# Designing a minibinder against DnaD

The target is the DNA replication protein DnaD from Lactobacillales, possibly just one domain of it.

Target sequence: MTYFDAFKTGNLVLPSALLLHFKELFPSSEDFLVWQFFYLQNTTALGDVSPSQIAEIIGKEVADVNQSISNLTENGLLQYRTIELNGEIELIFDASLAFERLDSLLDTQTPVATAQNPKIN

Starting minibinder, 69 residues: SNFMLRLRKRRDPSGRPRFELVIIGPATERERREAEAISERLNEAVDRGKTQDEVLKLAEEKANELMRQ

Backbone model:
Amino acid sequence: MTYFDAFKTGNLVLPSALLLHFKELFPSSEDFLVWQFFYLQNTTALGDVSPSQIAEIIGKEVADVNQSISNLTENGLLQYRTIELNGEIELIFDASLAFERLDSLLDTQTPVATAQNPKIN
Amino acid sequence: SNFMLRLRKRRDPSGRPRFELVIIGPATERERREAEAISERLNEAVDRGKTQDEVLKLAEEKANELMRQ
Repeated sequence: MTYFDAFKTGNLVLPSALLLHFKELFPSSEDFLVWQFFYLQNTTALGDVSPSQIAEIIGKEVADVNQSISNLTENGLLQYRTIELNGEIELIFDASLAFERLDSLLDTQTPVATAQNPKIN
Repeated sequence: SNFMLRLRKRRDPSGRPRFELVIIGPATERERREAEAISERLNEAVDRGKTQDEVLKLAEEKANELMRQ
């Protein structure tokens, strides 16, 4: 297996503005991390990810992950949606509301006398 | 609550679609009874002639309501 084989397994792609503004959008950094697993599920062909798998991957307890899921659903950052895939009905978490909130956040920002280009180091 | 939800579609012996909202993980008895009530409501909609799209929209609505309690 080569380093380039990793690109074939799926990629997490986020606008940099989401990372730079996550504190205004998510209840905590841990909730943001957990949210990314469901966003990955929304945007790739990767299979369902369980709370226990997430907990193992990030080095947390299942209860912590479940608390993050509860926080995200209470805030509407995860919502159940039905889809039909290959004739099968699935109930999945839709993570996309965060981007609508990001758009609204960026629309209300006052221009600042700093770079208008969103290149931040 | 510390659970997730899944939706199963099956067919009864007469070939009619049946839906079940399944709790994955720990849940209280009240939460389990609510999931069962939602399943019954979905199947009542089927029996009343609602389309699959209408039943799935109801399932989305009820699943999200259950998670926000």

Every structure and every change in binding described here is computed, not measured.

## N64Q and R68Y

The first design makes two substitutions in the binder's second helix, N64Q and R68Y, and is strongly disfavored by the calculation. N64 lies against target Q79 and Y80 and hydrogen-bonds to the Y80 backbone, while R68 only grazes target T73. The variant has no reliable pose. A longer amide might overshoot that backbone, but either substitution could be responsible, and the starting design remains the incumbent.

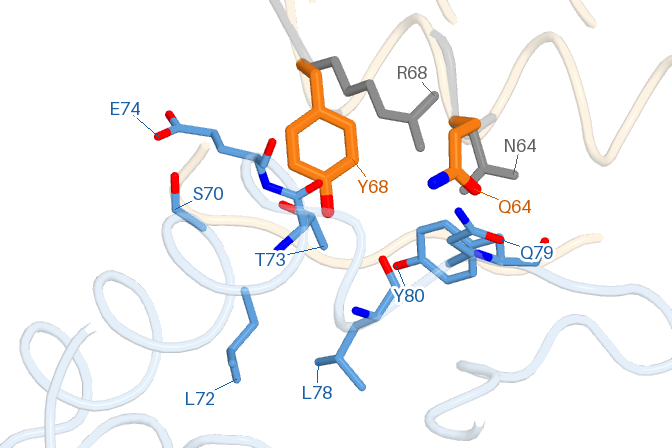
N64Q and R68Y overlaid on the earlier pose near target T73, Q79 and Y80, with old side chains gray, new ones orange and target residues blue. Here and below, any dashes link polar atoms that lie close in one sampled model; a bond that most other predictions lack is treated as absent in the text.

## L56F and E60Q

With L56F and E60Q, also in the second helix, predicted affinity is much lower. F56 touches target T82 and I89, just as leucine does. E60 rests against target R81 and T82 and hydrogen-bonds to both the backbone and side chain of T82; Q60 touches R81 but bonds only to the T82 backbone. The lost charge or the added aromatic bulk could explain the drop.

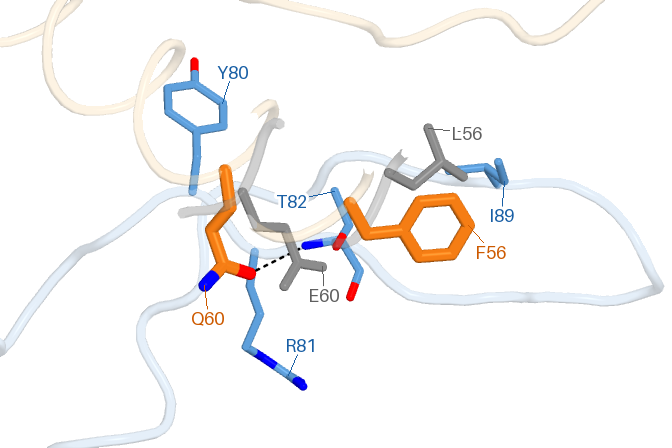
L56F and E60Q with target Y80, R81, T82 and I89.

## I24E and K57R

Pairing I24E in the second strand with K57R in the second helix is predicted to improve binding. Position 24 has no lasting target contact before or after. K57 has none either, but R57 hydrogen-bonds to target T82. Arginine's longer reach may be the benefit, though the pair is not tested separately. Both substitutions enter the incumbent.

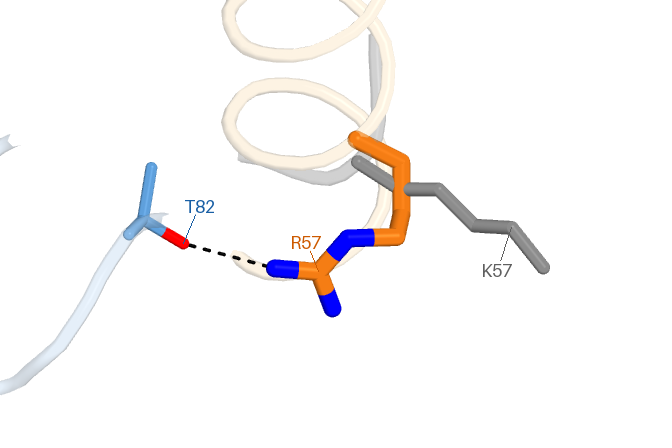
K57R beside target T82.

## L5M and L7E

L5M and L7E, in the first strand, come out far behind in the prediction. L5 leans on target Y80 and bonds to it through its own backbone, and L7 contacts target L91. No dependable binding mode emerges for the variant. A carboxylate beside a leucine is a plausible culprit, although methionine may contribute.

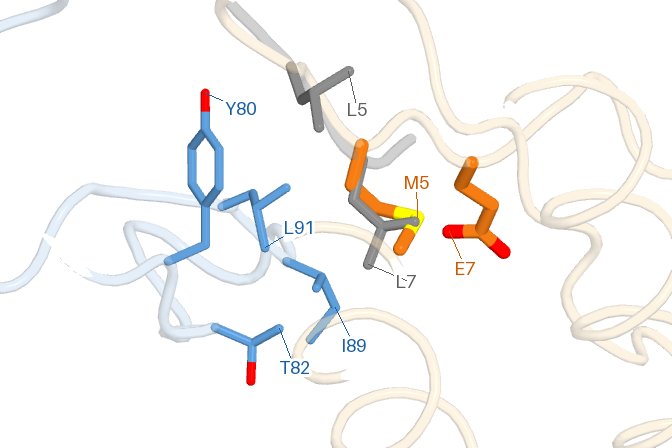
L5M and L7E overlaid on the earlier pose, with target Y80, T82, I89 and L91.

## M67Q

M67Q, near the end of the second helix, is favored by the calculation. Methionine touches only target Y80. Glutamine keeps that contact, reaches target T73 and F93, and hydrogen-bonds to Y80; binder S1 also gains a backbone bond to target S70. An amide seems well suited to a tyrosine, which offers both a ring and a polar group. Q67 is carried forward.

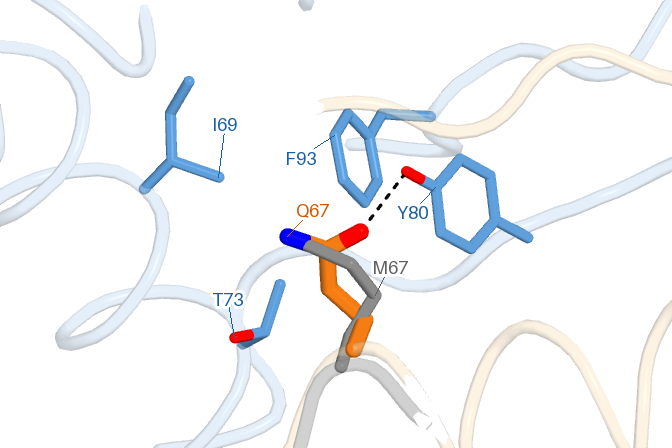
M67Q among target I69, T73, Y80 and F93.

## E60Y and N64D

Combining E60Y and N64D is expected to hurt considerably. These helix positions hydrogen-bond to target T82 and Y80, respectively, and with both replaced the binder cannot be placed with confidence. Tyrosine is much bulkier than glutamate, and aspartate lacks asparagine's donor group, so either could disturb this stretch.

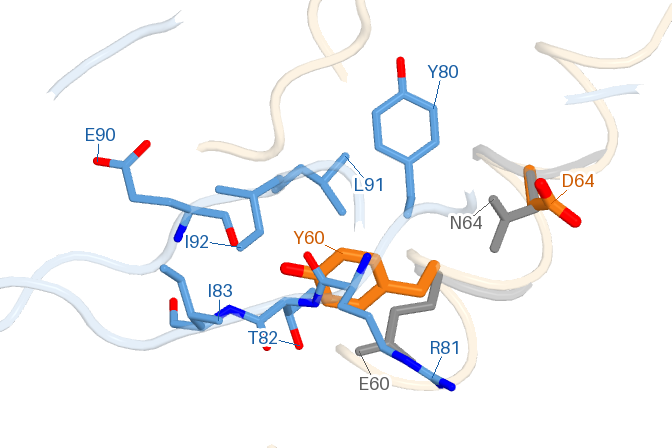
E60Y and N64D overlaid on the earlier pose, near target Y80, R81, T82 and L91.

## N64S

On its own, N64S is predicted to impair binding. Serine preserves the hydrogen bond to the target's Y80 backbone but gives up asparagine's close fit against Q79 and Y80. The position appears to need the right size as well as a donor, which is consistent with the glutamine and aspartate designs.

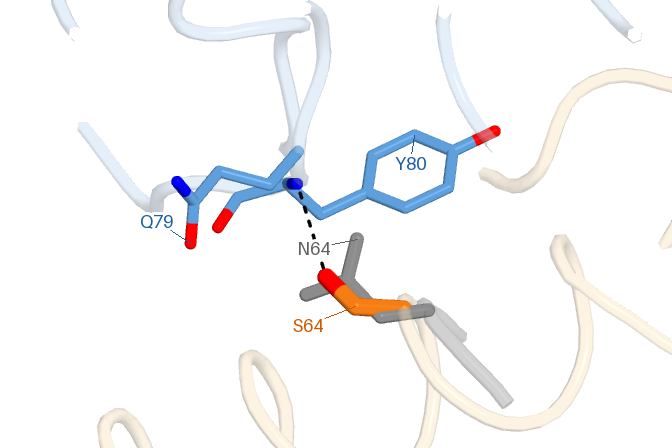
N64S next to target Q79 and Y80.

## L5I and Q67L

Predicted affinity is lower with L5I in the first strand and Q67L in the second helix. I5 retains its interactions with target Y80 and adds L91. L67 still touches target T73, Y80 and F93, but its side chain cannot hydrogen-bond to Y80. Binder S1, N2 and M4 also lose contacts. The missing bond is a likely contributor, though L5I is not cleared.

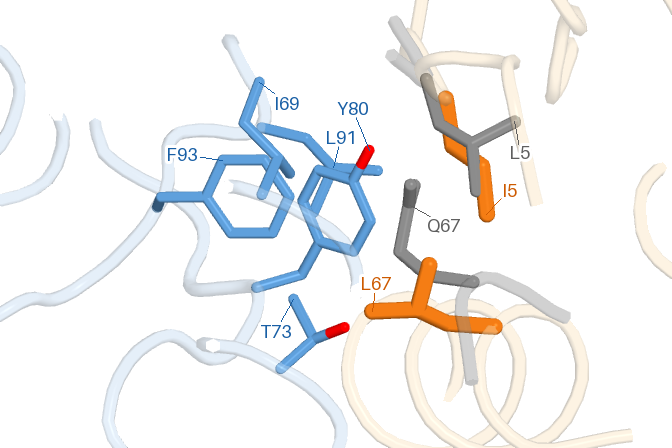
L5I and Q67L with target T73, Y80, L91 and F93.

## L5R, L7K and K9R

The calculation strongly disfavors L5R, L7K and K9R together. In the incumbent's first strand, L5 sits against target Y80, L7 brushes T82, I89 and L91, and K9 just reaches I89. The variant's pose is too uncertain to read. Charging two leucine positions that face a largely nonpolar surface is probably costly.

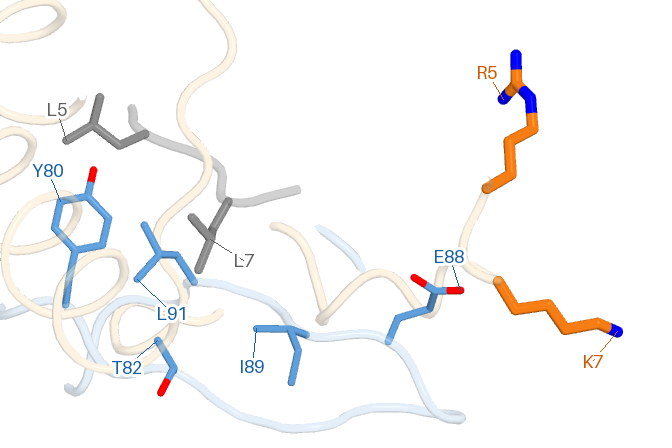
L5R and L7K overlaid on the earlier pose, with target Y80, I89 and L91.

## L56A

L56A leaves predicted affinity essentially unchanged. Even alanine touches target T82 and I89 from this helix position, suggesting that leucine's bulk is dispensable. Binder N2, L7 and K9 gain contacts, while E60 fits less closely against T82. The incumbent keeps L56.

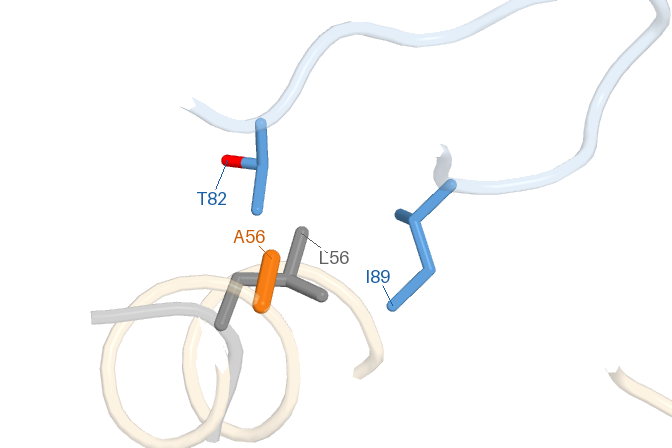
L56A facing target T82 and I89.

## E60L

E60L alone is predicted to impair binding severely. Leucine lies against target Y80, R81 and T82 but forms none of glutamate's hydrogen bonds, and binder M4 loses touch with target F38. A branched, nonpolar side chain seems a poor match for this partly polar stretch of the target's strand.

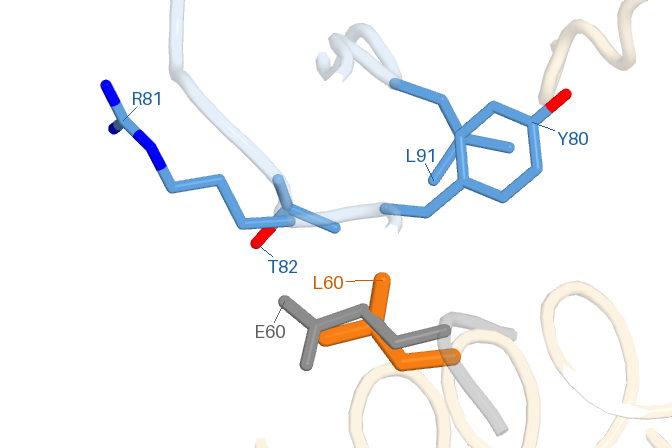
E60L with target Y80, R81, T82 and L91.

## P26S and A63W

A design carrying P26S and A63W falls far behind in the prediction. P26, in the second strand, scarcely meets target N66, whereas binder A63, in the second helix, sits directly against target Y80. No convincing pose is found. Tryptophan may simply not fit where a methyl group does, though P26S cannot be excluded.

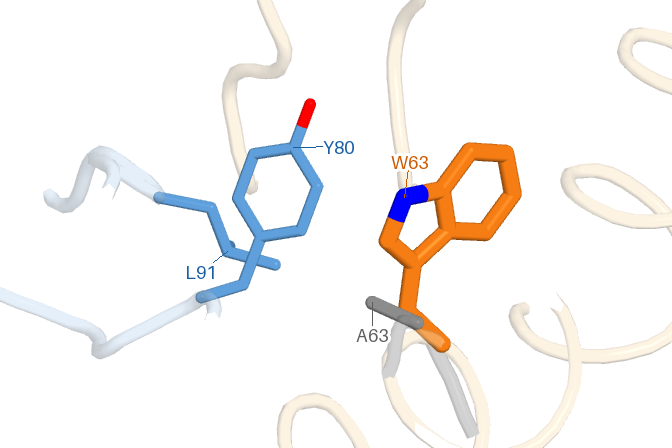
A63W beside target Y80 and L91.

## K9V, P26T and L56A

Together, K9V, P26T and L56A are expected to help. In the first strand, V9 trades lysine's faint contact with target I89 for a firmer one with E88. T26 has no persistent target contact, and A56 still meets T82 and I89. Elsewhere, binder R11 gains a salt bridge to target E88, L7 settles against I89, and N2 bonds to the backbone of target A63.

Since L56A alone makes no predicted difference, the gain presumably involves the other substitutions or the combination. All three join the incumbent.

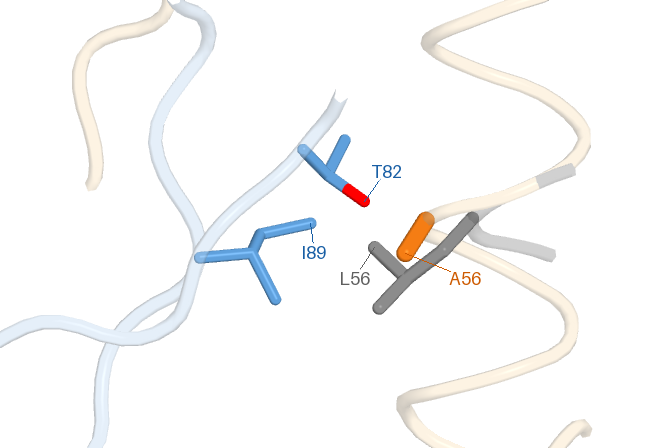
L56A with target T82 and I89.

## L21I and E60R

The calculation rates L21I with E60R about level with the incumbent. Position 21, in the second strand, skims target L91 either way. R60 lies along target Y80 and R81 without glutamate's hydrogen bonds to T82, so neither those bonds nor a negative charge appears indispensable. A long, charged side chain may be what suits position 60, but the contacts do not explain the tolerance. Neither substitution is kept.

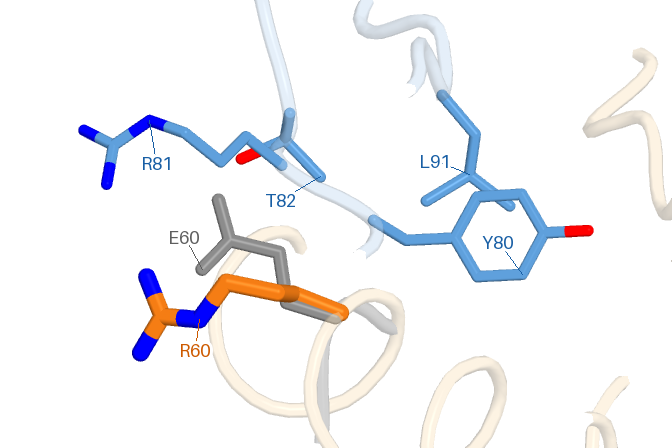
E60R near target Y80, R81, T82 and L91.

## L5W, F19T and Q67H

L5W, F19T and Q67H give a much lower predicted affinity. W5 keeps leucine's interactions with target Y80. In the second strand, T19 loses phenylalanine's contact with target I89, and H67 stays against T73 and Y80 without the hydrogen bond. Binder N2 and M4 also shed contacts, leaving several possible causes.

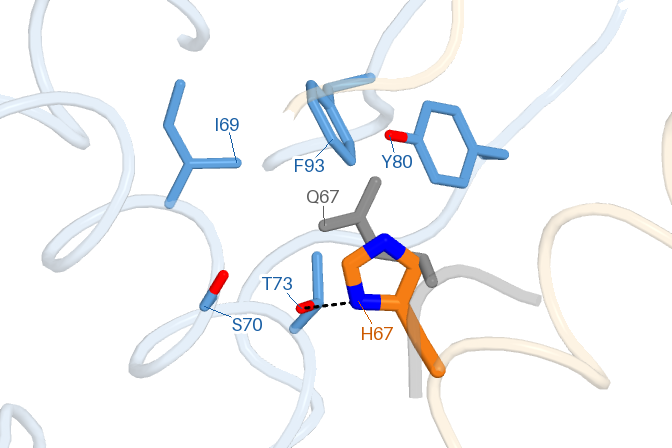
Q67H among target T73, Y80 and F93.

## L5F and Q52F

Introducing L5F and Q52F is heavily disfavored by the calculation. F5 maintains the interactions with target Y80. In the second helix, F52 still touches target I89 but loses glutamine's hydrogen bond to E84. Binder S1, N2 and M4 lose contacts too. As in the L5W design, a ring at position 5 may displace the start of the strand, though neither design isolates that effect.

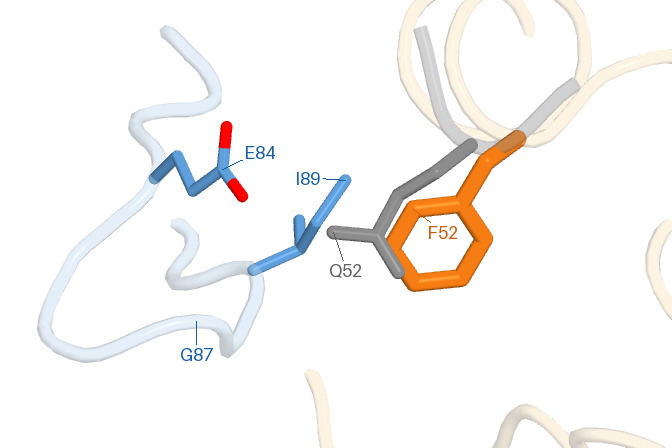
Q52F with target E84, G87 and I89.

## T26P, A56L and Q67M

Restoring three starting residues through T26P, A56L and Q67M is expected to hurt. Position 26 remains clear of the target, and position 56 still touches T82 and I89. M67 contacts target T73 and Y80 but forfeits the hydrogen bond, and binder N2, R6 and L7 lose interactions as V9 gains one. This fits the earlier result for M67Q alone, although the other reversions may matter.

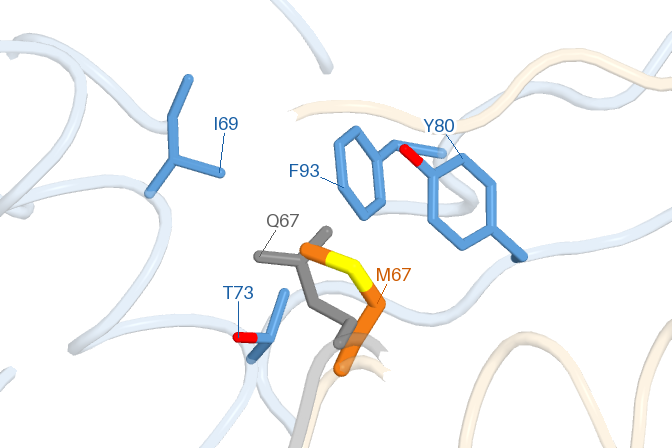
Q67M with target I69, T73, Y80 and F93.

## F3Y, A59L and A63L

F3Y, A59L and A63L are predicted to impair binding substantially. Position 3, in the first strand, only brushes the target helix around N66 and I69 before and after. In the binder's second helix, L59 gains contact with target T82, and L63 meets Y80 and L91 as alanine does. However, binder R6 loses its bonds to target D48 and V49, and N64 loses its bond to the Y80 backbone. The larger side chains may wedge the partners apart.

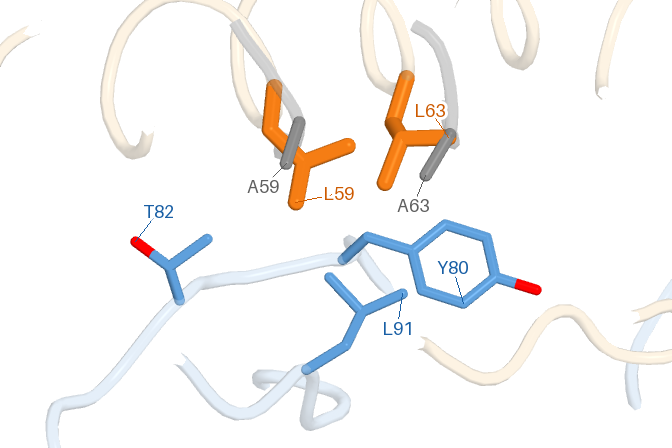
A59L and A63L against target Y80, T82 and L91.

## D53E

D53E has no appreciable effect on predicted binding. Neither residue makes a stable target contact from this spot in the second helix, and the charge is conserved, which probably explains the indifference. The incumbent retains D53.

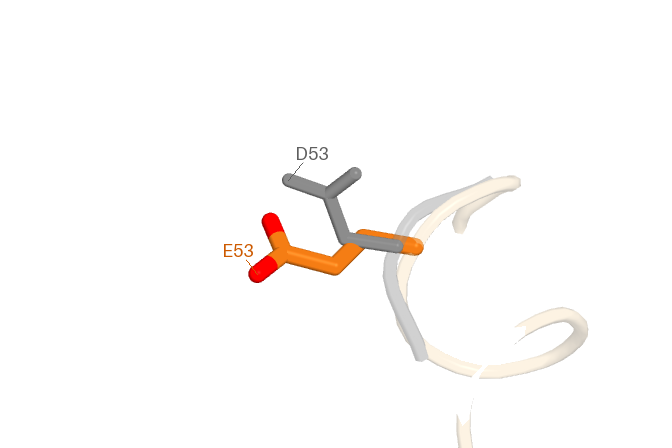
D53E, with no target residue close enough to be drawn.

## What the predictions favor

The best design carries K9V, I24E, P26T, L56A, K57R and M67Q. Its predicted affinity is far higher than the starting design's, and its interface is modelled with confidence.

Final sequence: SNFMLRLRVRRDPSGRPRFELVIEGTATERERREAEAISERLNEAVDRGKTQDEVARLAEEKANELQRQ

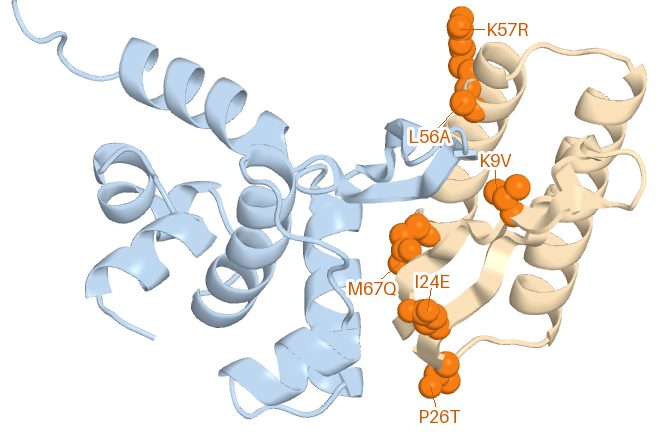
The final complex, with the target pale blue, the binder pale orange and side chains that differ from the start as orange spheres.

The predictions favor a binder that surrounds target Y80: leucine at position 5 with its backbone hydrogen bond, a small residue at 63, asparagine at 64 and glutamine at 67. Beside target R81 and T82, position 60 does well with glutamate and appears to tolerate arginine. Alanine suffices at 56.

Nonpolar side chains cover the neighboring surfaces, with binder M4 against target F38, P51, I69 and F93, L7 against I89 and L91, and F19 against I89. Polar links complete the modelled interface, joining binder R6 to target D48, R11 to E88, and Q52 to E84, although none is tested in isolation.

The clearest substitutions to avoid are leucine at 60 and serine at 64. Evidence from combined substitutions also argues against charges at 5 and 7, aromatic rings at 5, extra bulk at 59 and 63, and giving up the hydrogen bond from position 67 to target Y80.